# Mutations at the interface of a nanobody and a flavin reductase-like protein

A tryptophan in a loop marks this site on a bacterial flavin reductase-like domain-containing protein. The starting nanobody meets it through CDR3, while CDR2 rests against a target helix. All structures and binding changes described here are computed, and none is measured.

Target sequence: MVKNIDELNVNVFELFNKDWALLAAGSIGDYNAMTIGWGQLGTLWNKNVVTVFVKPVRCTHGFMDANEYFTVGFYPQEYRRDLTILGSKSGRDGDKIALTRLTPRAVVHGVTFAQAELTLICKKIYRHDMELANIPADAAKAYYAEEAPHTIYIGEVVGFVES

Starting nanobody: QVQLVESGGGLVQAGGSLRLSCAASGFTFNNYSMGWYRQAPGKEREFVAAIVLIVDVTYYADSVKGRFTISRDNAKNTVYLQMNSLKPEDTAVYYCAVKGVLERVDSLNAQYWGQGTQVTVSS

Folding the sequences together gives this model.
């Protein structure tokens, strides 16, 4: 059991890329969530932070902009298919939860899912739209030829829930 | 060096069928989806169908549901699009694409695109 986020012991190069995470913003009656495979853990302004990236075309982007807090949840591998649906299915993000085995659960300042092993509760402290001129040409071609670049969101970890 | 080779396009009468193939080489398919996109003259490229390879989940545009079926052959690294009950509105260049598994299938961004194969449905 993690008693303090400083005790978290993870391989950060696998945490998002291999295990993925579920990004959620809003409240139990009005929230949106999507699977992310990019993220960063670290220190900014002497705070423990999570950095996440959301394209403006994703429904979750509006919820990230509108809410002071967001959550980042991590799941057992048996939920890989459920997380895939939340990342790759077209259409409204809210409808996608009903296609999964994930059960929404309120936490302080936000929403997680009962199946999460760990949920980080993050207070948004910085946002910035990536500027295309600063993105390497190969990344711009692969990810941003037809869609605006990701918005960077940095949140201070102000709490967490383990299951 | 990733290559995507489409085949199976051609001319067909309305109501007919075609089967497109997309053979992929030069990478391992973990954490990718493969899909079909089409572009009719004077129109934007649009999503047709996709399969998320690691979990075998399929998606279809509303305009093709019930008529088109996407499938795969893992041994050949090949994805197929079976197109039945073809309509003149299906006339387009069909492109195969590979994208990251967490990219939305209806996004027009892809890491790799094929050259396209023409499908023409005559009335």
């Amino acid at each position: 059991m993690v008693k303090n986020i400083d005790e978290l012991n993870v391989n950060v190069f696998e945490l998002f890329n291999k295990d993925w995470a579920l990004l959620a913003a809003g409240s139990i009656g009005d929230y949106n969530a999507m699977t992310i495979g990019w993220g960063q853990l670290g220190t900014l302004w002497n705070k423990n932070v999570v950095t996440v990236f959301v394209k403006p075309v994703r429904c979750t982007h509006g919820f990230m902009d509108a809410n002071e807090y967001f959550t980042v949840g991590f799941y057992p591998q048996e939920y890989r298919r459920d997380l895939t649906i939340l990342g790759s299915k077209s259409g409204r993000d809210g409808d996608k939860i009903a296609l999964t085995r994930l059960t929404p659960r309120a936490v302080v300042h936000g929403v997680t899912f009962a199946q999460a092993e760990l949920t980080l509760i993050c207070k948004k402290i910085y946002r910035h739209d990536m500027e295309l001129a600063n993105i390497p040409a190969d990344a711009a071609k692969a990810y941003y030829a037809e869609e605006a670049p990701h918005t960077i969101y940095i949140g201070e970890v102000v709490g967490f829930v383990e299951s | 060096q990733v290559q995507l080779v489409e085949s199976g396009g051609g001319l067909v009468q309305a109501g007919g069928s075609l089967r497109l193939s997309c053979a992929a080489s030069g990478f391992t398919f973990n954490n990718y989806s493969m899909g079909w996109y089409r572009q009719a003259p004077g129109k934007e490229r649009e999503f047709v169908a996709a399969i998320v390879l690691i979990v075998d989940v399929t998606y279809y545009a509303d305009s093709v549901k019930g008529r088109f079926t996407i499938s795969r052959d893992n041994a050949k690294n090949t994805v197929y699009l079976q197109m039945n009950s073809l309509k003149p509105e299906d006339t387009a260049v069909y492109y195969c694409a590979v994208k990251g598994v967490l990219e939305r299938v209806d996004s027009l961004n892809a890491q790799y695109w094929g050259q396209g194969t023409q499908v023409t449905v005559s009335s």

Numbering runs sequentially along each chain and follows no antibody scheme. Each candidate carries mutations in the nanobody and is compared with the baseline, the best design so far.

## CDR3 and the surface around target Trp20

The first candidate combines D106E and A110L in CDR3, where Asp106 grazes target Ser90 and Ala110 grazes target Ala142. Predicted affinity stays level, so the baseline is unchanged. Glu106 hydrogen-bonds to Ser90, but Leu110 finds no steady partner and binder Gln111 loses its hydrogen bond to target Tyr143. These changes may offset one another.

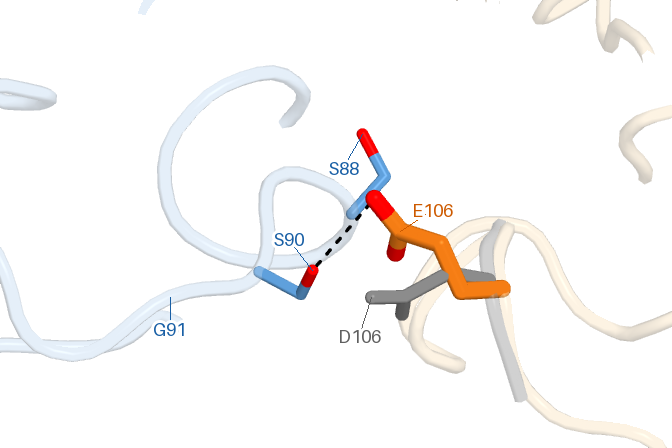
D106E near target Ser88, Ser90 and Gly91, with the old side chain gray, the new one orange and target residues blue. Only one of the repeated predictions is pictured each time, with dashes for its possible hydrogen bonds; a bond that most other predictions lack is treated as absent in the text.

V101P replaces a CDR3 valine that lies against target Trp20. The predicted effect on binding is an improvement, and Pro101 enters the baseline. Proline keeps the tryptophan contact and adds no other. It may help by restricting the loop's backbone, or because binder Glu103 no longer sits near the like charge of target Glu147.

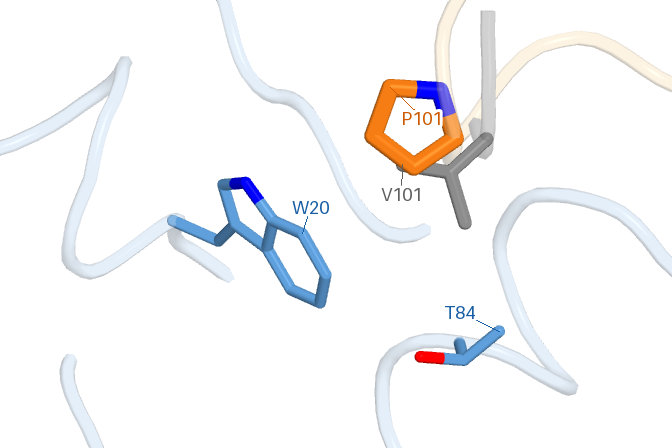
V101P with target Trp20 and Thr84.

L102V and A110Q are made together. Leu102 nestles against target Trp20 and the strand residues Thr35 and Ile36, while Ala110 only brushes target Lys141 and Ala142. Predicted affinity stands far below that of the baseline. Gln110 forms a backbone hydrogen bond with Ala142, but Val102 falls short of Ile36, and binder Ser107 loses its hydrogen bond to target Glu147. Poorer packing may contribute, although the pair does not separate the two effects.

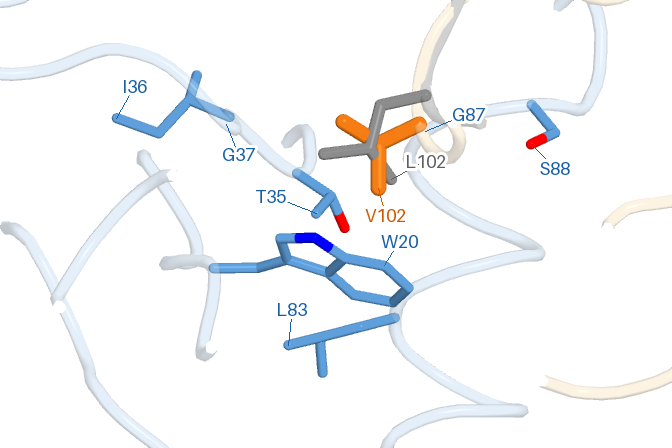
L102V with target Trp20, Thr35 and Ile36.

I54V shortens a CDR2 side chain that also touches target Trp20. The predicted outlook for binding is neutral, and Ile54 stays. Valine still reaches the tryptophan, suggesting that the extra carbon of isoleucine adds little.

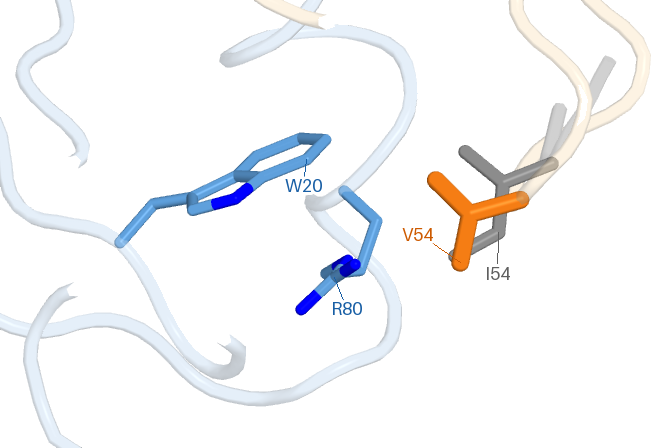
I54V with target Trp20 and Arg80.

## The target's Ser88 loop and the surface beside it

Y59R replaces a CDR2 tyrosine that hydrogen-bonds to target Ser88 and lies against Ser88 and Lys89. According to the prediction, the nanobody becomes far worse at holding the target. Arg59 forms a salt bridge with target Asp93 instead, and binder Val52, Val55 and Val57 lose contacts with the helix bearing target Arg80, Arg81 and Thr84. The tyrosine probably helps seat CDR2 in a way the new charge pair cannot.

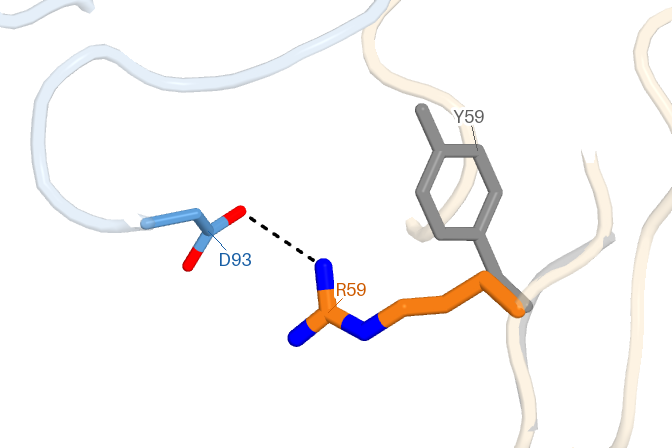
Y59R with target Asp93, the old binder laid onto the new pose.

L102Y puts an aromatic ring where leucine meets target Trp20, Thr35 and Ile36. The variant's modelled grip is far looser than before. Tyr102 keeps Trp20 and Thr35 but trades Ile36 for target Gly37, and binder Glu103 leaves target Tyr143. A large ring with a polar tip probably fits this space poorly.

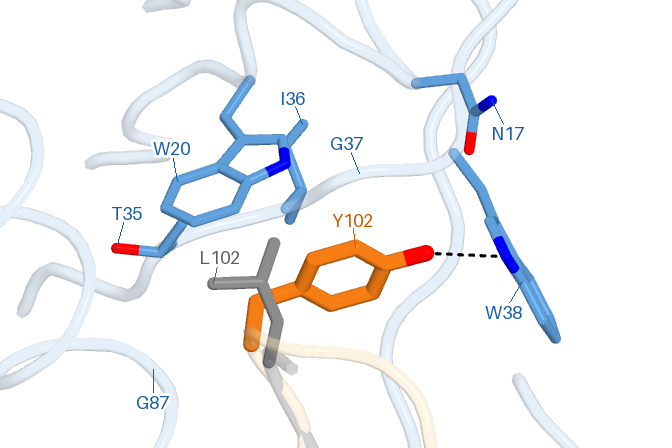
L102Y with target Trp20, Thr35, Ile36 and Gly37.

R104Y removes a CDR3 arginine that touches target Arg58, hydrogen-bonds to the backbone of target Lys89, and sits near the positive charges of Arg58 and target Lys96. Predicted affinity rises, and Tyr104 joins Pro101 in the baseline. The ring lies against Arg58, Lys89 and Ser90, while binder Leu102 gains contact with target Gly87 and a backbone hydrogen bond to Arg58. The likely benefit is relief from repulsion combined with a broad packing surface.

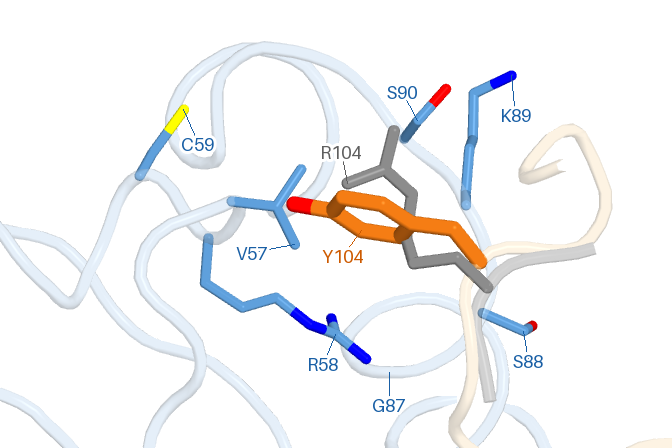
R104Y with target Arg58, Lys89 and Ser90.

Y104V is paired with Q111P, changing the tyrosine on target Arg58, Lys89 and Ser90 and a CDR3 glutamine on target Ala142 and Tyr143. The computed effect on binding is a reduction. Val104 misses Lys89, Pro111 misses Tyr143, and binder Leu102 loses its links to target Arg58 and Gly87. Reduced coverage at either position could be responsible.

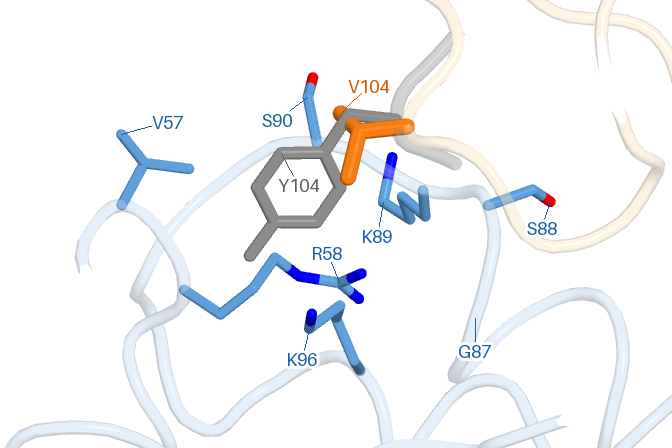
Y104V with target Arg58, Lys89 and Ser90.

Y59I and L102F alter the tyrosine bonded to target Ser88 and the leucine lying among target Trp20, Thr35, Ile36 and Gly87. Predicted affinity stands far below that of the baseline. The complex cannot be modelled with confidence, so contacts offer no explanation and neither mutation can be singled out.

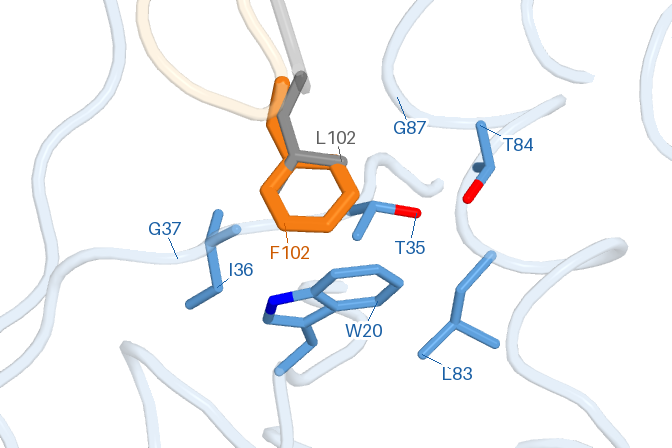
L102F with target Trp20, Thr35, Ile36 and Gly87.

## The target helix facing CDR2

M34I changes a CDR1 methionine with no steady target contact. It comes with V55T, at a CDR2 valine that touches target Arg80, Arg81 and Thr84 and makes a backbone hydrogen bond to Arg81. The predicted outlook for binding is positive, and both mutations enter the baseline. Thr55 keeps valine's shape and contacts while adding a hydrogen bond to Thr84. That bond is a plausible cause, but Ile34, though it has no steady target contact either, could act through the nanobody's fold.

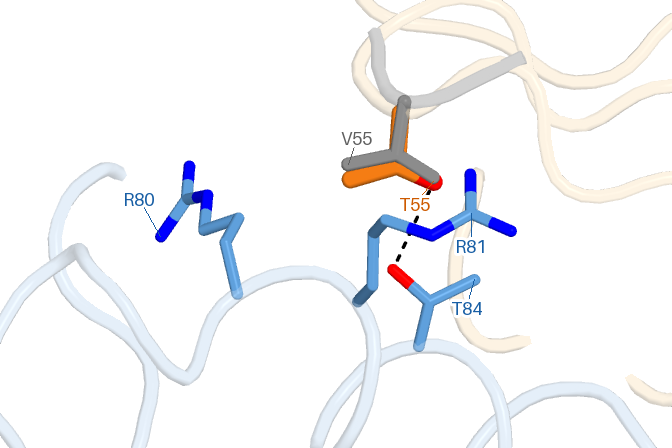
V55T with target Arg80, Arg81 and Thr84.

## The middle of CDR3 and target Arg58

L102T and V105T introduce hydroxyl groups at the leucine beside target Trp20 and at a valine whose backbone hydrogen-bonds to that of target Ser88. The prediction makes the nanobody far worse at holding the target. Thr102 merely skims target Gly87, and Thr105 has no steady contact. This stretch of CDR3 appears to come unseated, through either mutation or both.

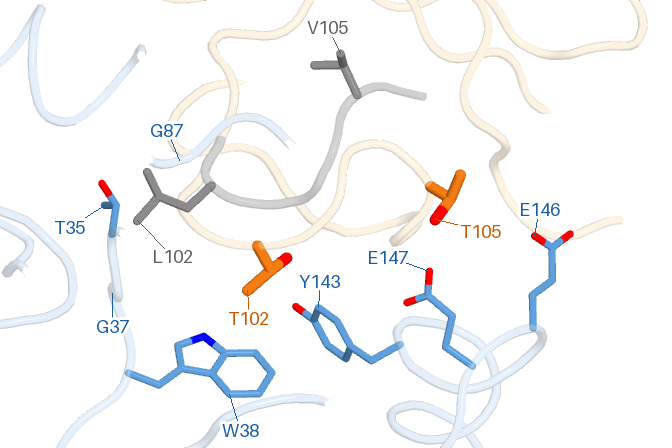
L102T and V105T with target Thr35, Gly87 and Tyr143.

L102V is next made alone, shortening the side chain that touches target Trp20, Thr35, Ile36 and Gly87. The variant's predicted grip is looser than before. Val102 retains the backbone hydrogen bond to target Arg58 and most of the packing, but again misses Ile36. Being nonpolar is apparently insufficient without leucine's reach.

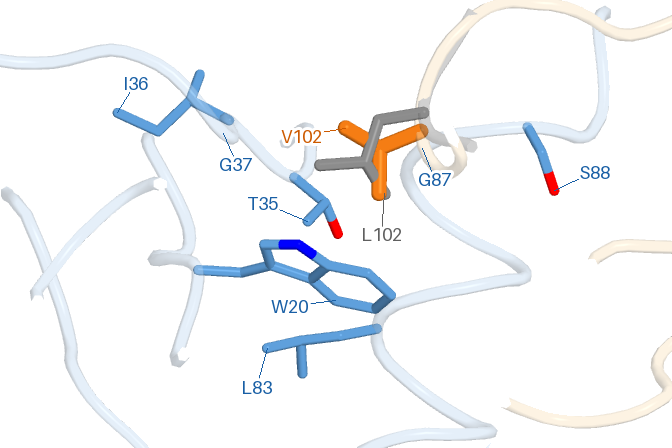
L102V with target Trp20, Thr35, Ile36 and Gly87.

Y104T replaces the ring that, in the current baseline, hydrogen-bonds to target Arg58 and lies against Arg58, Lys89 and Ser90. Predicted affinity falls. Thr104 touches only Arg58, and a salt bridge gained between binder Glu103 and target Lys55 does not compensate. Threonine is neutral too, so tyrosine's advantage probably owes something to its size.

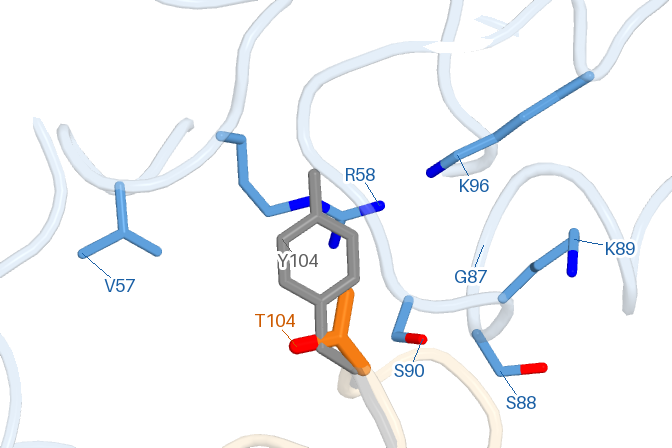
Y104T with target Arg58, Lys89 and Ser90.

L102F on its own enlarges the residue resting on target Trp20, Thr35, Ile36 and Gly87. Its predicted effect on binding is a reduction. Phe102 keeps all of leucine's contacts and adds target Gly37, but binder Pro101 leaves Trp20 and binder Glu103 approaches the like charge of target Glu147. The ring may be accommodated only by displacing its neighbours.

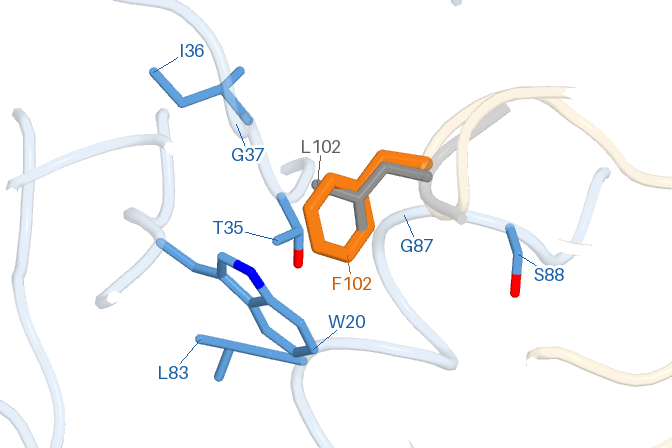
L102F with target Trp20, Ile36 and Gly37.

Y104D places a negative charge where tyrosine covers target Arg58, Lys89 and Ser90. Predicted affinity stands far below that of the baseline. Asp104 makes only glancing contacts and no salt bridge, while binder Asp106 and Asn109 lose hydrogen bonds to the target. Despite the positive surroundings, aspartate seems too short and too polar to replace the ring.

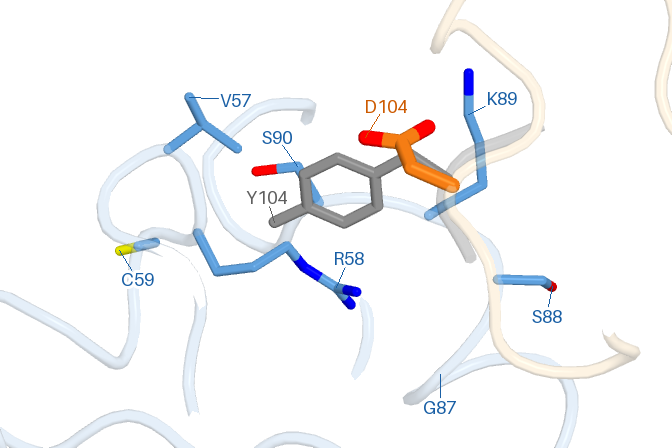
Y104D with target Arg58, Lys89 and Ser90.

L102S puts a small polar residue in place of the leucine against target Trp20, Thr35, Ile36 and Gly87. The predicted outlook for binding is strongly negative. Ser102 preserves the backbone hydrogen bond to target Arg58 but none of the packing, which suggests that nonpolar contact provides much of this position's value.

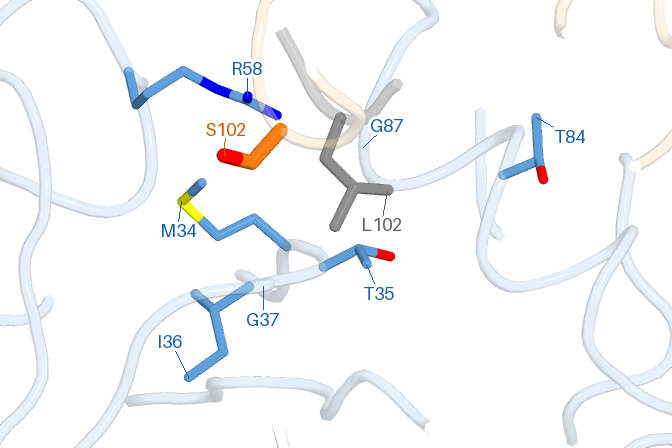
L102S with target Thr35, Ile36, Arg58 and Gly87.

## CDR2 at target Arg81 and Thr84

T55S removes a methyl group from the threonine that touches target Arg80, Arg81 and Thr84 and hydrogen-bonds to the latter two. According to the prediction, the nanobody is no better or worse at holding the target, and Thr55 stays. Ser55 loses Arg80 but keeps the hydrogen bonds, so the methyl group appears dispensable.

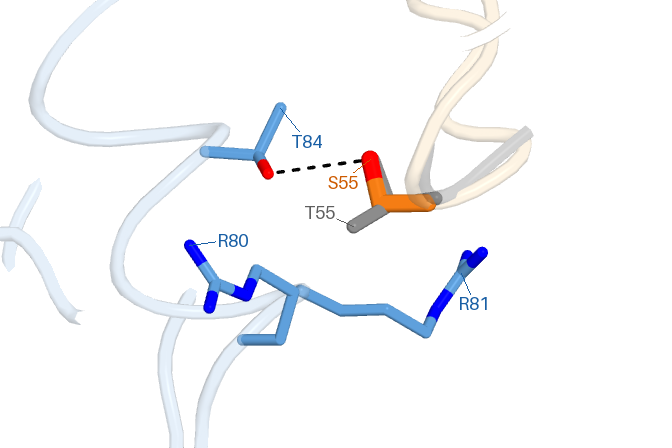
T55S with target Arg80, Arg81 and Thr84.

V57L lengthens a CDR2 valine resting on target Arg81 and Thr84, and accompanies L102V at the leucine beside target Trp20 and Ile36. The variant's modelled grip is far looser than before. Leu57 keeps valine's partners, Val102 misses Ile36, and binder Thr55 loses its hydrogen bond to Thr84. The loss exceeds that of L102V alone on the same baseline, suggesting that Leu57 adds a cost, perhaps by crowding CDR2 against the helix.

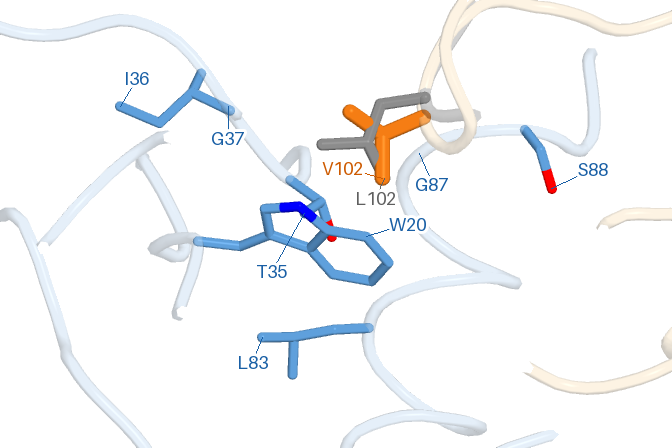
L102V with target Trp20, Thr35 and Ile36.

## The complete interface

The best design carries M34I, V55T, V101P and R104Y. It is predicted to bind far better than the starting nanobody, and its interface is modelled with confidence.

Final nanobody: QVQLVESGGGLVQAGGSLRLSCAASGFTFNNYSIGWYRQAPGKEREFVAAIVLITDVTYYADSVKGRFTISRDNAKNTVYLQMNSLKPEDTAVYYCAVKGPLEYVDSLNAQYWGQGTQVTVSS

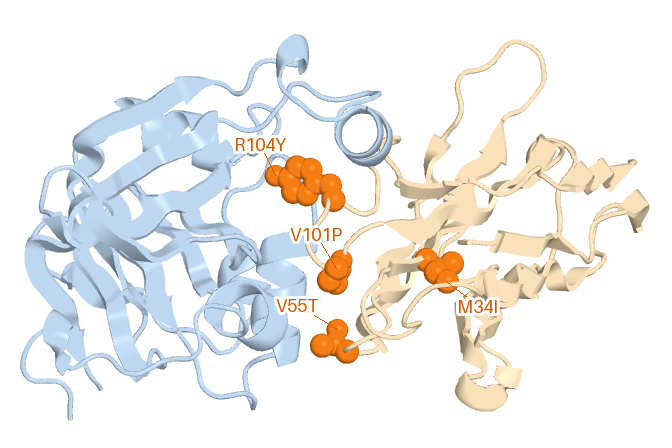
The whole final complex, with the target pale blue, the binder pale orange and side chains that differ from the start as orange spheres.

The predictions favor a medium-sized nonpolar side chain at binder position 102, against target Trp20, Thr35, Ile36 and Gly87. Leucine outperforms shorter, polar and aromatic replacements. Proline is preferred to valine at 101, also on Trp20. At 104 they favor tyrosine, whose neutral ring spans target Arg58, Lys89 and Ser90.

In CDR2, the predictions favor keeping Tyr59 on target Ser88 and Lys89 and a compact Val57 on the helix. Threonine and serine serve equally at 55, where both bond to target Thr84, although the best design's Thr55 is never separated from Ile34. Position 54 accepts isoleucine or valine. Binder Val105 bonds through its backbone to Ser88, and Ser107, Asn109 and Gln111 hold the target's Ala142 to Glu147 segment, but their individual contributions remain untested.

The predictions argue against changing the size of Leu102, placing charged or small residues at 104, and trading Tyr59 for a salt bridge. On this target they favor side chains that fit closely while leaving neighbouring contacts intact.